Q: An arginine on the target, a bacterial HTH-type transcriptional regulator of the AnsR family, lies against the only tryptophan of a 75-residue minibinder. What surrounds that pair?

Target: MFCDRLRACRIARNYTLQEMADAVDISLRTYQKYEGGSTFPDFSHLVKLADFLDISTDFLLERDDYLQSLGVSVDVSLKCPPRRPKSQKSRHSLRTQSAGNSAD

Starting binder: SMMMARAELSRIVRENPNATAEDFTDLALDIPDDRLRDRFINIYWDARKDGKITPDMSLRDAAAIVMELYEEAQQ

Co-folded model of the target and the binder:
């Protein structure tokens, strides 16, 4: 279910309930209702949650067949897809630098 | 600590004598320790999925199951 995938992703990212609630600017009680399955986030909050967790909204919405049809690997044994390593690798192209001395 | 975990669950049960398991997560949000709160809520949902807790179960019985599972996980 959506709520189960949401909870699994939060746990896999080692976030607290409060950190998730803060990320989408809602109360702790409202966020817990998303994980409990009593309320669904609106479209705006769904996107914010997916972005914060660094996962596809299609994964959260259990659109595995669709994702697989696009050639996206969905490993059902994993409760939460890993973060996007390519973004981290492409961002970290250091040669040798002093981080504190640049205005970067 | 194990004593703090037991104390928080005992307080929730004592303050809500007519509540059921369905109320557990809302009441647990009042636990001041974020890690303990989140741990209890996760245990509660796992127990619901396993059928160890049902929504109509008394809050007291549900809290006892959560505490037992918390103790097992701390071993």
């Amino acid at each position: 279910m959506f709520c189960d995938r949401l909870r699994a992703c939060r746990i896999a990212r080692n976030y607290t309930l409060q950190e998730m609630a803060d990320a989408v600017d809602i109360s702790l009680r409202t966020y817990q209702k998303y994980e409990g399955g009593s309320t669904f986030p609106d479209f705006s909050h769904l996107v914010k949650l997916a972005d914060f967790l660094d996962i596809s909204t299609d994964f959260l919405l259990e659109r595995d067949d669709y994702l697989q049809s696009l050639g996206v690997s969905v490993d059902v044994s994993l409760k939460c897809p890993p973060r996007r390593p390519k973004s981290q690798k492409s961002r970290h192209s250091l040669r040798t630098q002093s981080a504190g001395n640049s205005a970067d | 600590s194990m004593m703090m975990a037991r104390a928080e669950l005992s307080r929730i049960v004592r303050e809500n004598p007519n509540a059921t398991a369905e109320d557990f997560t809302d009441l647990a949000l009042d636990i001041p320790d974020d890690r303990l709160r989140d741990r209890f809520i996760n245990i509660y949902w796992d127990a619901r999925k396993d059928g160890k807790i049902t929504p109509d179960m008394s809050l007291r019985d549900a809290a006892a199951i959560v505490m037992e599972l918390y103790e097992e996980a701390q071993q």

A: Every structure here is computed, and every outcome comes from comparing predicted interfaces, not from measurement. On binder helix 3, W45 rests against target R7 and G36, D38 meets target T16 and L17, and D46 and K49 form salt bridges with target R7 and D4, respectively. On binder helix 2, T25, D26 and L29 face a patch made of target L28, R29 and Q32.

Q: True or false: the L29M/R37D variant would outperform this starting design, the current lead.

A: False, it is predicted to underperform. Binder L29 lies against target L28, R29 and Q32, while R37, on helix 3, grazes target T16, L17, Q18 and L28. With a more flexible side chain and a reversed charge, the variant has no reliable placement. Either edit could be responsible.

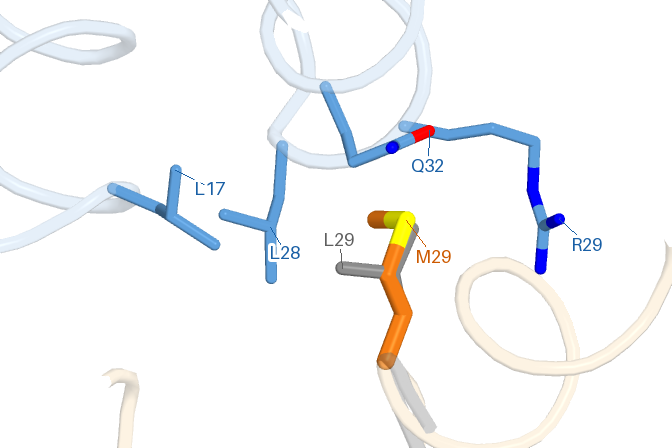
L29M, overlaid on the earlier pose near target L17, L28, R29 and Q32, with the old side chain gray, the new one orange and target residues blue. Throughout, dashed lines are the polar contacts of just the one model drawn; the description keeps to bonds found in a majority of the models.

Q: Summarise the binding consequence of R37S/D46Y.

A: Reduced binding is predicted. Serine shortens binder position 37, and tyrosine removes the charge that pairs binder D46 with target R7. The complex becomes uncertain, and the two effects cannot be separated.

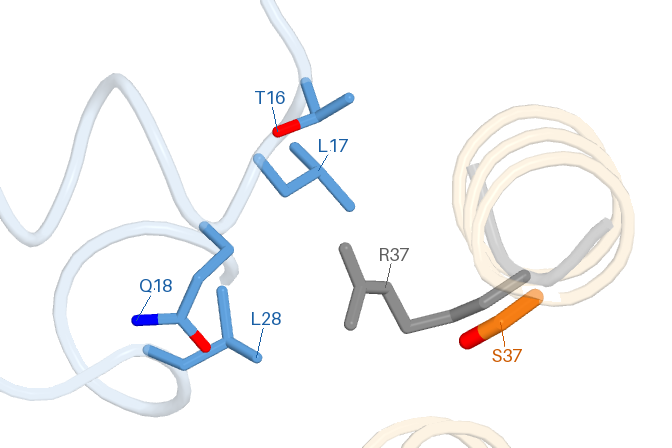
R37S, with target T16, L17, Q18 and L28.

Q: Does W45Y weaken binding?

A: No, predicted binding looks about the same, so the current lead stays. Tyrosine still covers target R7 and G36 and adds a hydrogen bond to target Q32, while binder T25 loses its packing there. Either aromatic ring seems able to fill this spot.

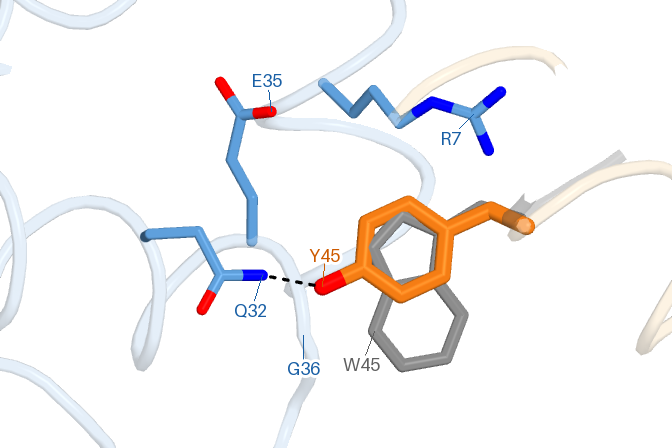
W45Y, with target R7, Q32, E35 and G36.

Q: Say what D26A does to the interaction.

A: It is expected to loosen it. Binder D26 forms a salt bridge with target R29, which alanine cannot make, and no convincing arrangement remains. The charge pair probably helps position helix 2 in this design.

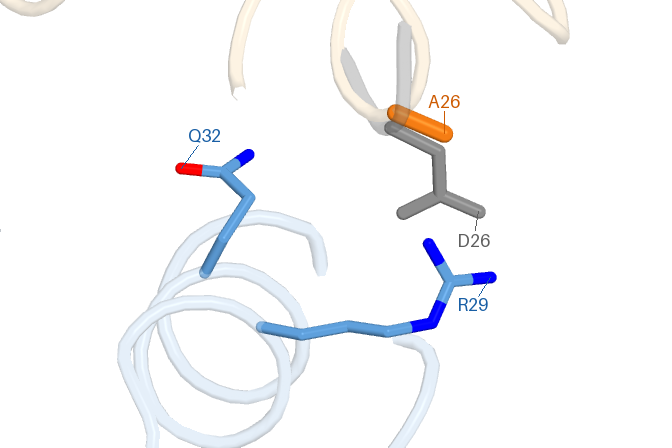
D26A, with target R29 and Q32.

Q: True or false: L29E/R35Q would boost affinity.

A: False; predicted affinity goes down. Glutamate puts a charge where binder L29 nestles against target L28, R29 and Q32, whereas binder R35, on helix 3, only brushes target N14. The variant cannot be placed with confidence. Lost hydrophobic packing is a plausible cause, though neither edit is isolated.

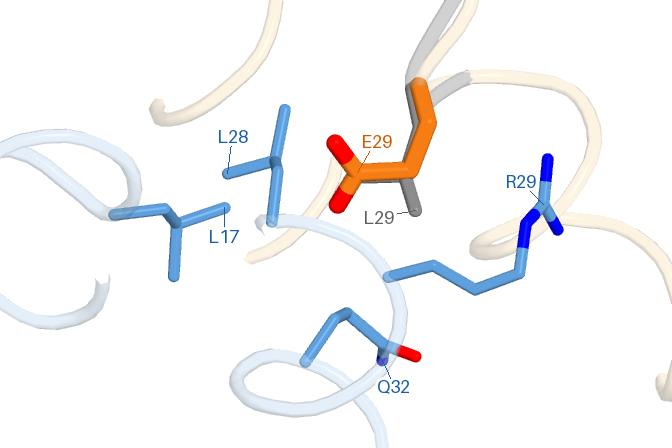
L29E, overlaid on the earlier pose, with target L17, L28, R29 and Q32.

Q: True or false: the D38I variant would outperform the current lead.

A: False, it is predicted to bind less well. Binder D38 touches target T16 and L17 and hydrogen-bonds to the latter's backbone. Isoleucine's side chain cannot make that bond, which may explain why no dependable binding mode emerges.

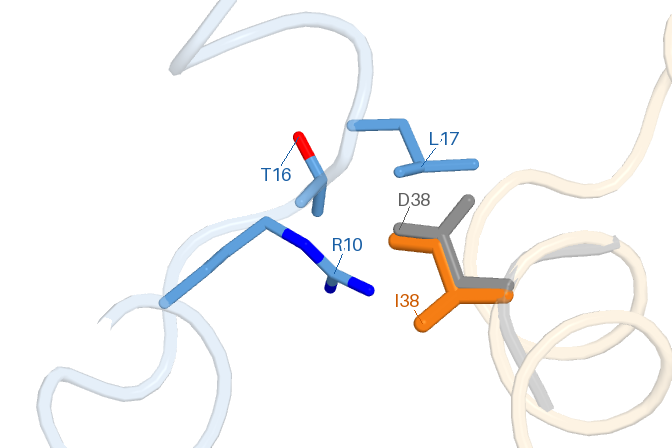
D38I, overlaid on the earlier pose, with target R10, T16 and L17.

Q: Summarise what L29A/W45A means for binding.

A: Computed binding is reduced. Binder L29 covers target L28, R29 and Q32, and binder W45 covers target R7 and G36. Cutting both back to methyl groups leaves the placement unresolved. Their packing probably matters, but each one's share is unknown.

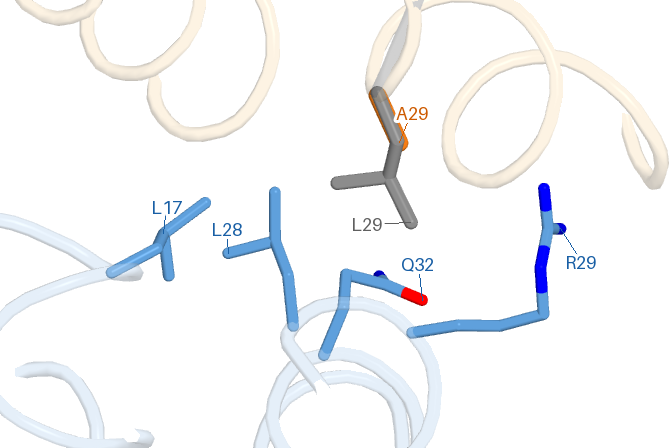
L29A, overlaid on the earlier pose, with target L17, L28, R29 and Q32.

Q: Does F40L weaken binding?

A: No, it is predicted to strengthen it, and this variant becomes the current lead. Neither phenylalanine nor leucine at this helix 3 position keeps in contact with the target. Nearby, binder N42 gains a backbone hydrogen bond with target R7. The helix may settle differently, but the contacts give no direct explanation.

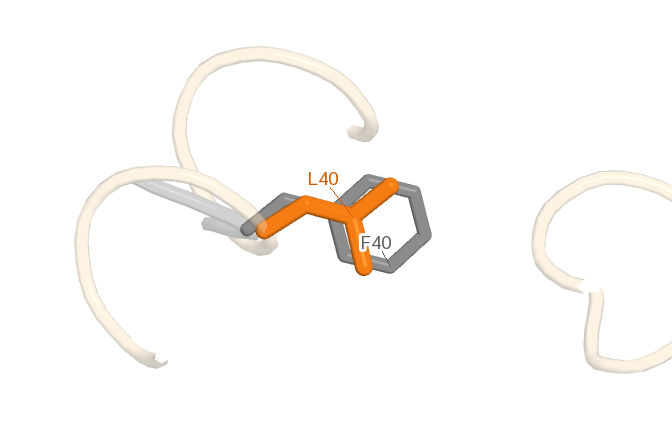
F40L, with no target residue close enough to be drawn.

Q: Say what T25Q/N42W does to the interaction.

A: It greatly loosens the modelled interaction. Binder T25 sits against target Q32, and binder N42, on helix 3, hydrogen-bonds to target R7. Both replacements are larger, and the variant finds no clear fit. Crowding at either position, or lost hydrogen bonding, could account for that.

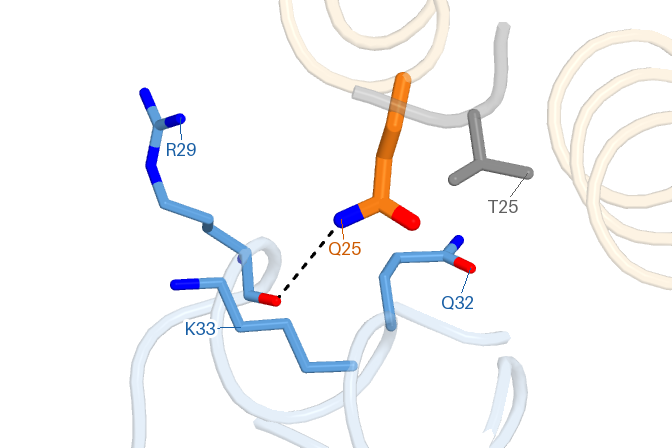
T25Q, with target R29, Q32 and K33.

Q: True or false: N42D/L59V would boost affinity.

A: True, predicted affinity goes up, and both edits join F40L in the current lead. Binder D42 keeps the backbone hydrogen bond with target R7, forms salt bridges with target R7 and R10, and presses against target R7 and I11. It also lies near the like charge of target E35, and binder K49 loses its packing against target D4.

Aspartate adds charge with almost no change in size, which should suit two neighbouring arginines. Binder position 59, on helix 4, has no lasting target contact before or after. That makes N42D the likelier contributor, although the pair does not prove it.

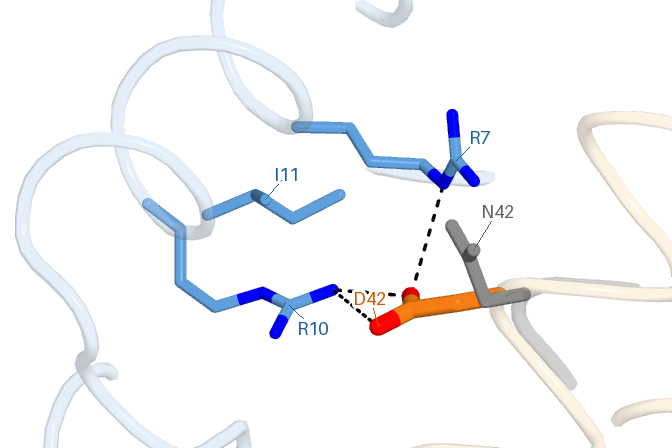
N42D, with target R7, R10 and I11.

Q: True or false: the D42Q/W45T variant would outperform the current lead.

A: False, it is expected to underperform. Neutral glutamine at binder position 42 gives up both salt bridges and keeps only its contact with target I11. Threonine at 45 still touches target R7 but no longer reaches G36. Binder K49 regains a salt bridge with target D4, apparently too little to offset the lost charge and ring.

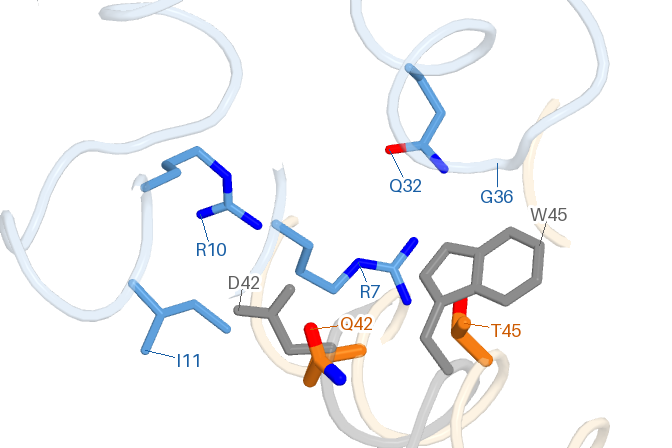
D42Q/W45T, with target R7, R10, I11, Q32 and G36.

Q: Summarise the binding consequence of D42P/D46E.

A: The prediction is reduced binding. Binder P42 only touches target R7, without salt bridges, and proline can distort a helix. Binder position 46 trades its bridge to target R7 for a place near the like charge of target D4.

Other contacts shift too. Binder T25 and W45 gain hydrogen bonds to target Q32, and binder D26 gains packing against target R29, while binder L29 loses its packing with target Q32 and binder W45 with target R7. Neither edit can be blamed alone.

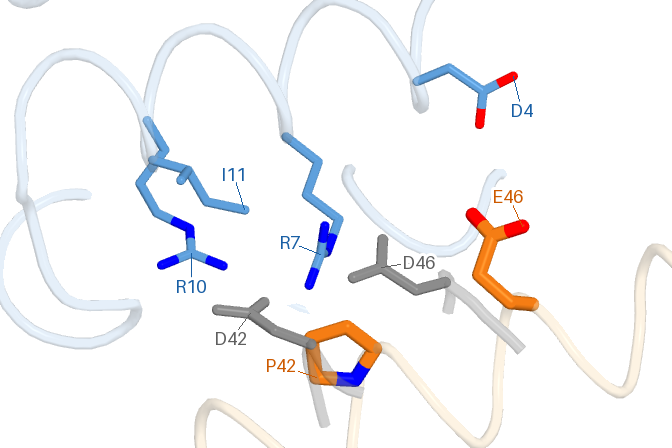
D42P/D46E, with target D4, R7, R10 and I11.

Q: Does D38I weaken binding when made in the current lead?

A: Yes, the predicted loss is large. Binder D38 still touches target L17 and hydrogen-bonds to its backbone, and isoleucine again leaves the complex ill defined. A loss in both backgrounds suggests that a branched, nonpolar side chain does not suit this stretch of target backbone.

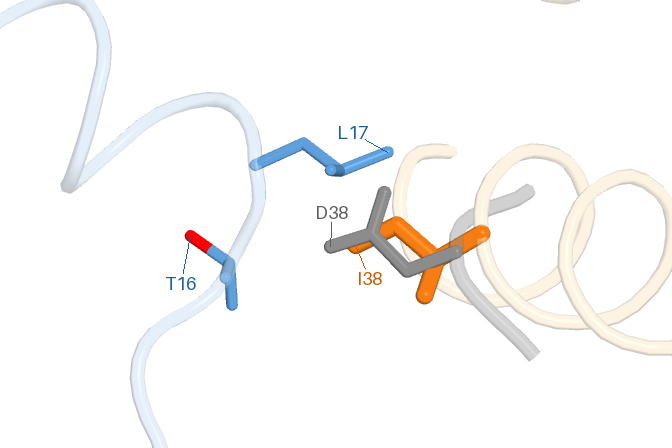
D38I, with target T16 and L17.

Q: Say what T25Y does to the interaction.

A: It is predicted to loosen it sharply. Compact binder T25 fits against target Q32, whereas the tyrosine variant has no trustworthy placement. There is probably too little room for a large ring at this point on helix 2.

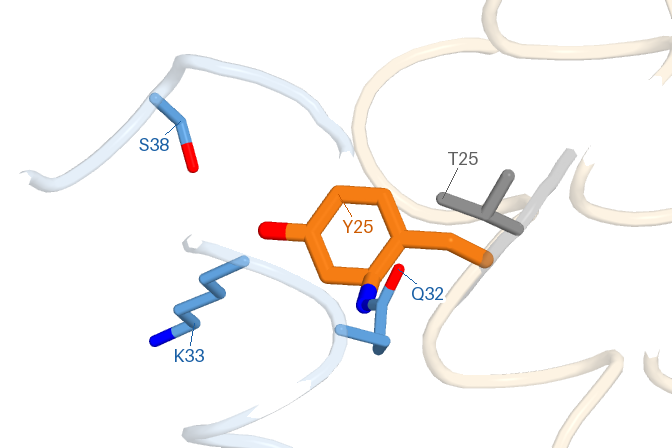
T25Y, with target residues Q32, K33 and S38.

Q: True or false: I41V/K49I would boost affinity.

A: False; computed affinity falls steeply. On helix 3, binder I41 skims target L17 and Q32, while valine makes firmer contact with L17. Binder K49 has no consistent partner in the current lead, and isoleucine there just grazes target D4 and R7. Binder T25 also loses its packing against target Q32. These modest changes do not explain so large a drop.

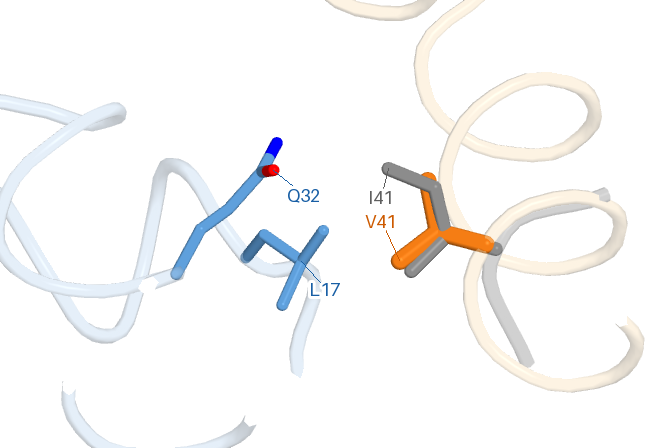
I41V, with target L17 and Q32.

Q: True or false: the D38S/D46E variant would outperform the current lead.

A: True, it is predicted to outperform it by a wide margin, and both edits are kept. Binder S38 preserves the hydrogen bond to the backbone of target L17 and fits against both T16 and L17. Binder D34 gains packing and a hydrogen bond with target T16. Meanwhile, binder E46 has no stable contact, so that position's bridge to target R7 is gone, as are binder D42's bridge and backbone hydrogen bond to that arginine.

The smaller serine may let this end of helix 3 sit more snugly against target T16, outweighing those losses. That is an inference, since neither edit appears alone.

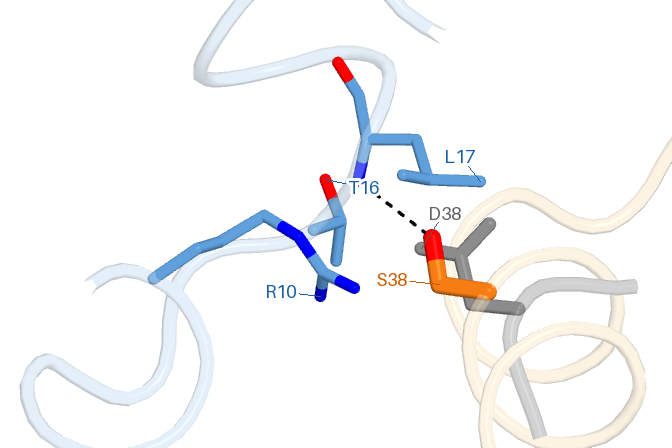
D38S, with target R10, T16 and L17.

Q: Which design comes out best overall?

A: The one carrying D38S/F40L/N42D/D46E/L59V. It is predicted to bind far better than the start, with a confidently modelled interface.

Its sequence: SMMMARAELSRIVRENPNATAEDFTDLALDIPDDRLRSRLIDIYWEARKDGKITPDMSVRDAAAIVMELYEEAQQ

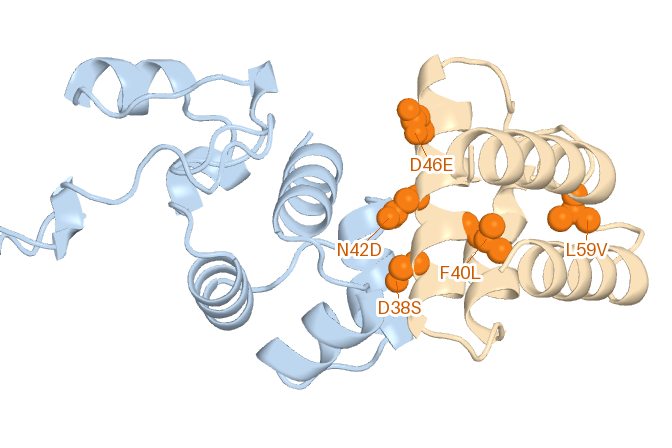
The whole final complex, with the target pale blue, the binder pale orange and the side chains that differ from the start as orange spheres.

Q: What does this target want from a binder?

A: The predictions favor an interface carried by two binder helices. On helix 2, they favor compact T25 against target Q32 and hydrophobic L29 across target L28, R29 and Q32. Acidic binder D26 seems worth keeping, although its salt bridge is absent from the final interface.

On helix 3, they favor a small hydrogen-bonding side chain at 38 for the backbone of target L17, aspartate at 42 beside target R10 and I11, and an aromatic ring at 45 over target R7 and G36, where tyrosine matches tryptophan in the starting design. Binder D34, R35, R37 and I41 complete the contact around target T16, L17, Q18 and L28. Leucine at binder position 40 helps without steadily touching the target, while the separate value of binder E46 and V59 is unknown.

The clearest things to avoid in the binder are a bulky ring at 25, alanine at 26 and isoleucine at 38. Paired edits also argue, less decisively, against replacing L29 or R37, shrinking W45 to a small side chain, putting tryptophan, glutamine or proline at 42, and combining I41V with K49I.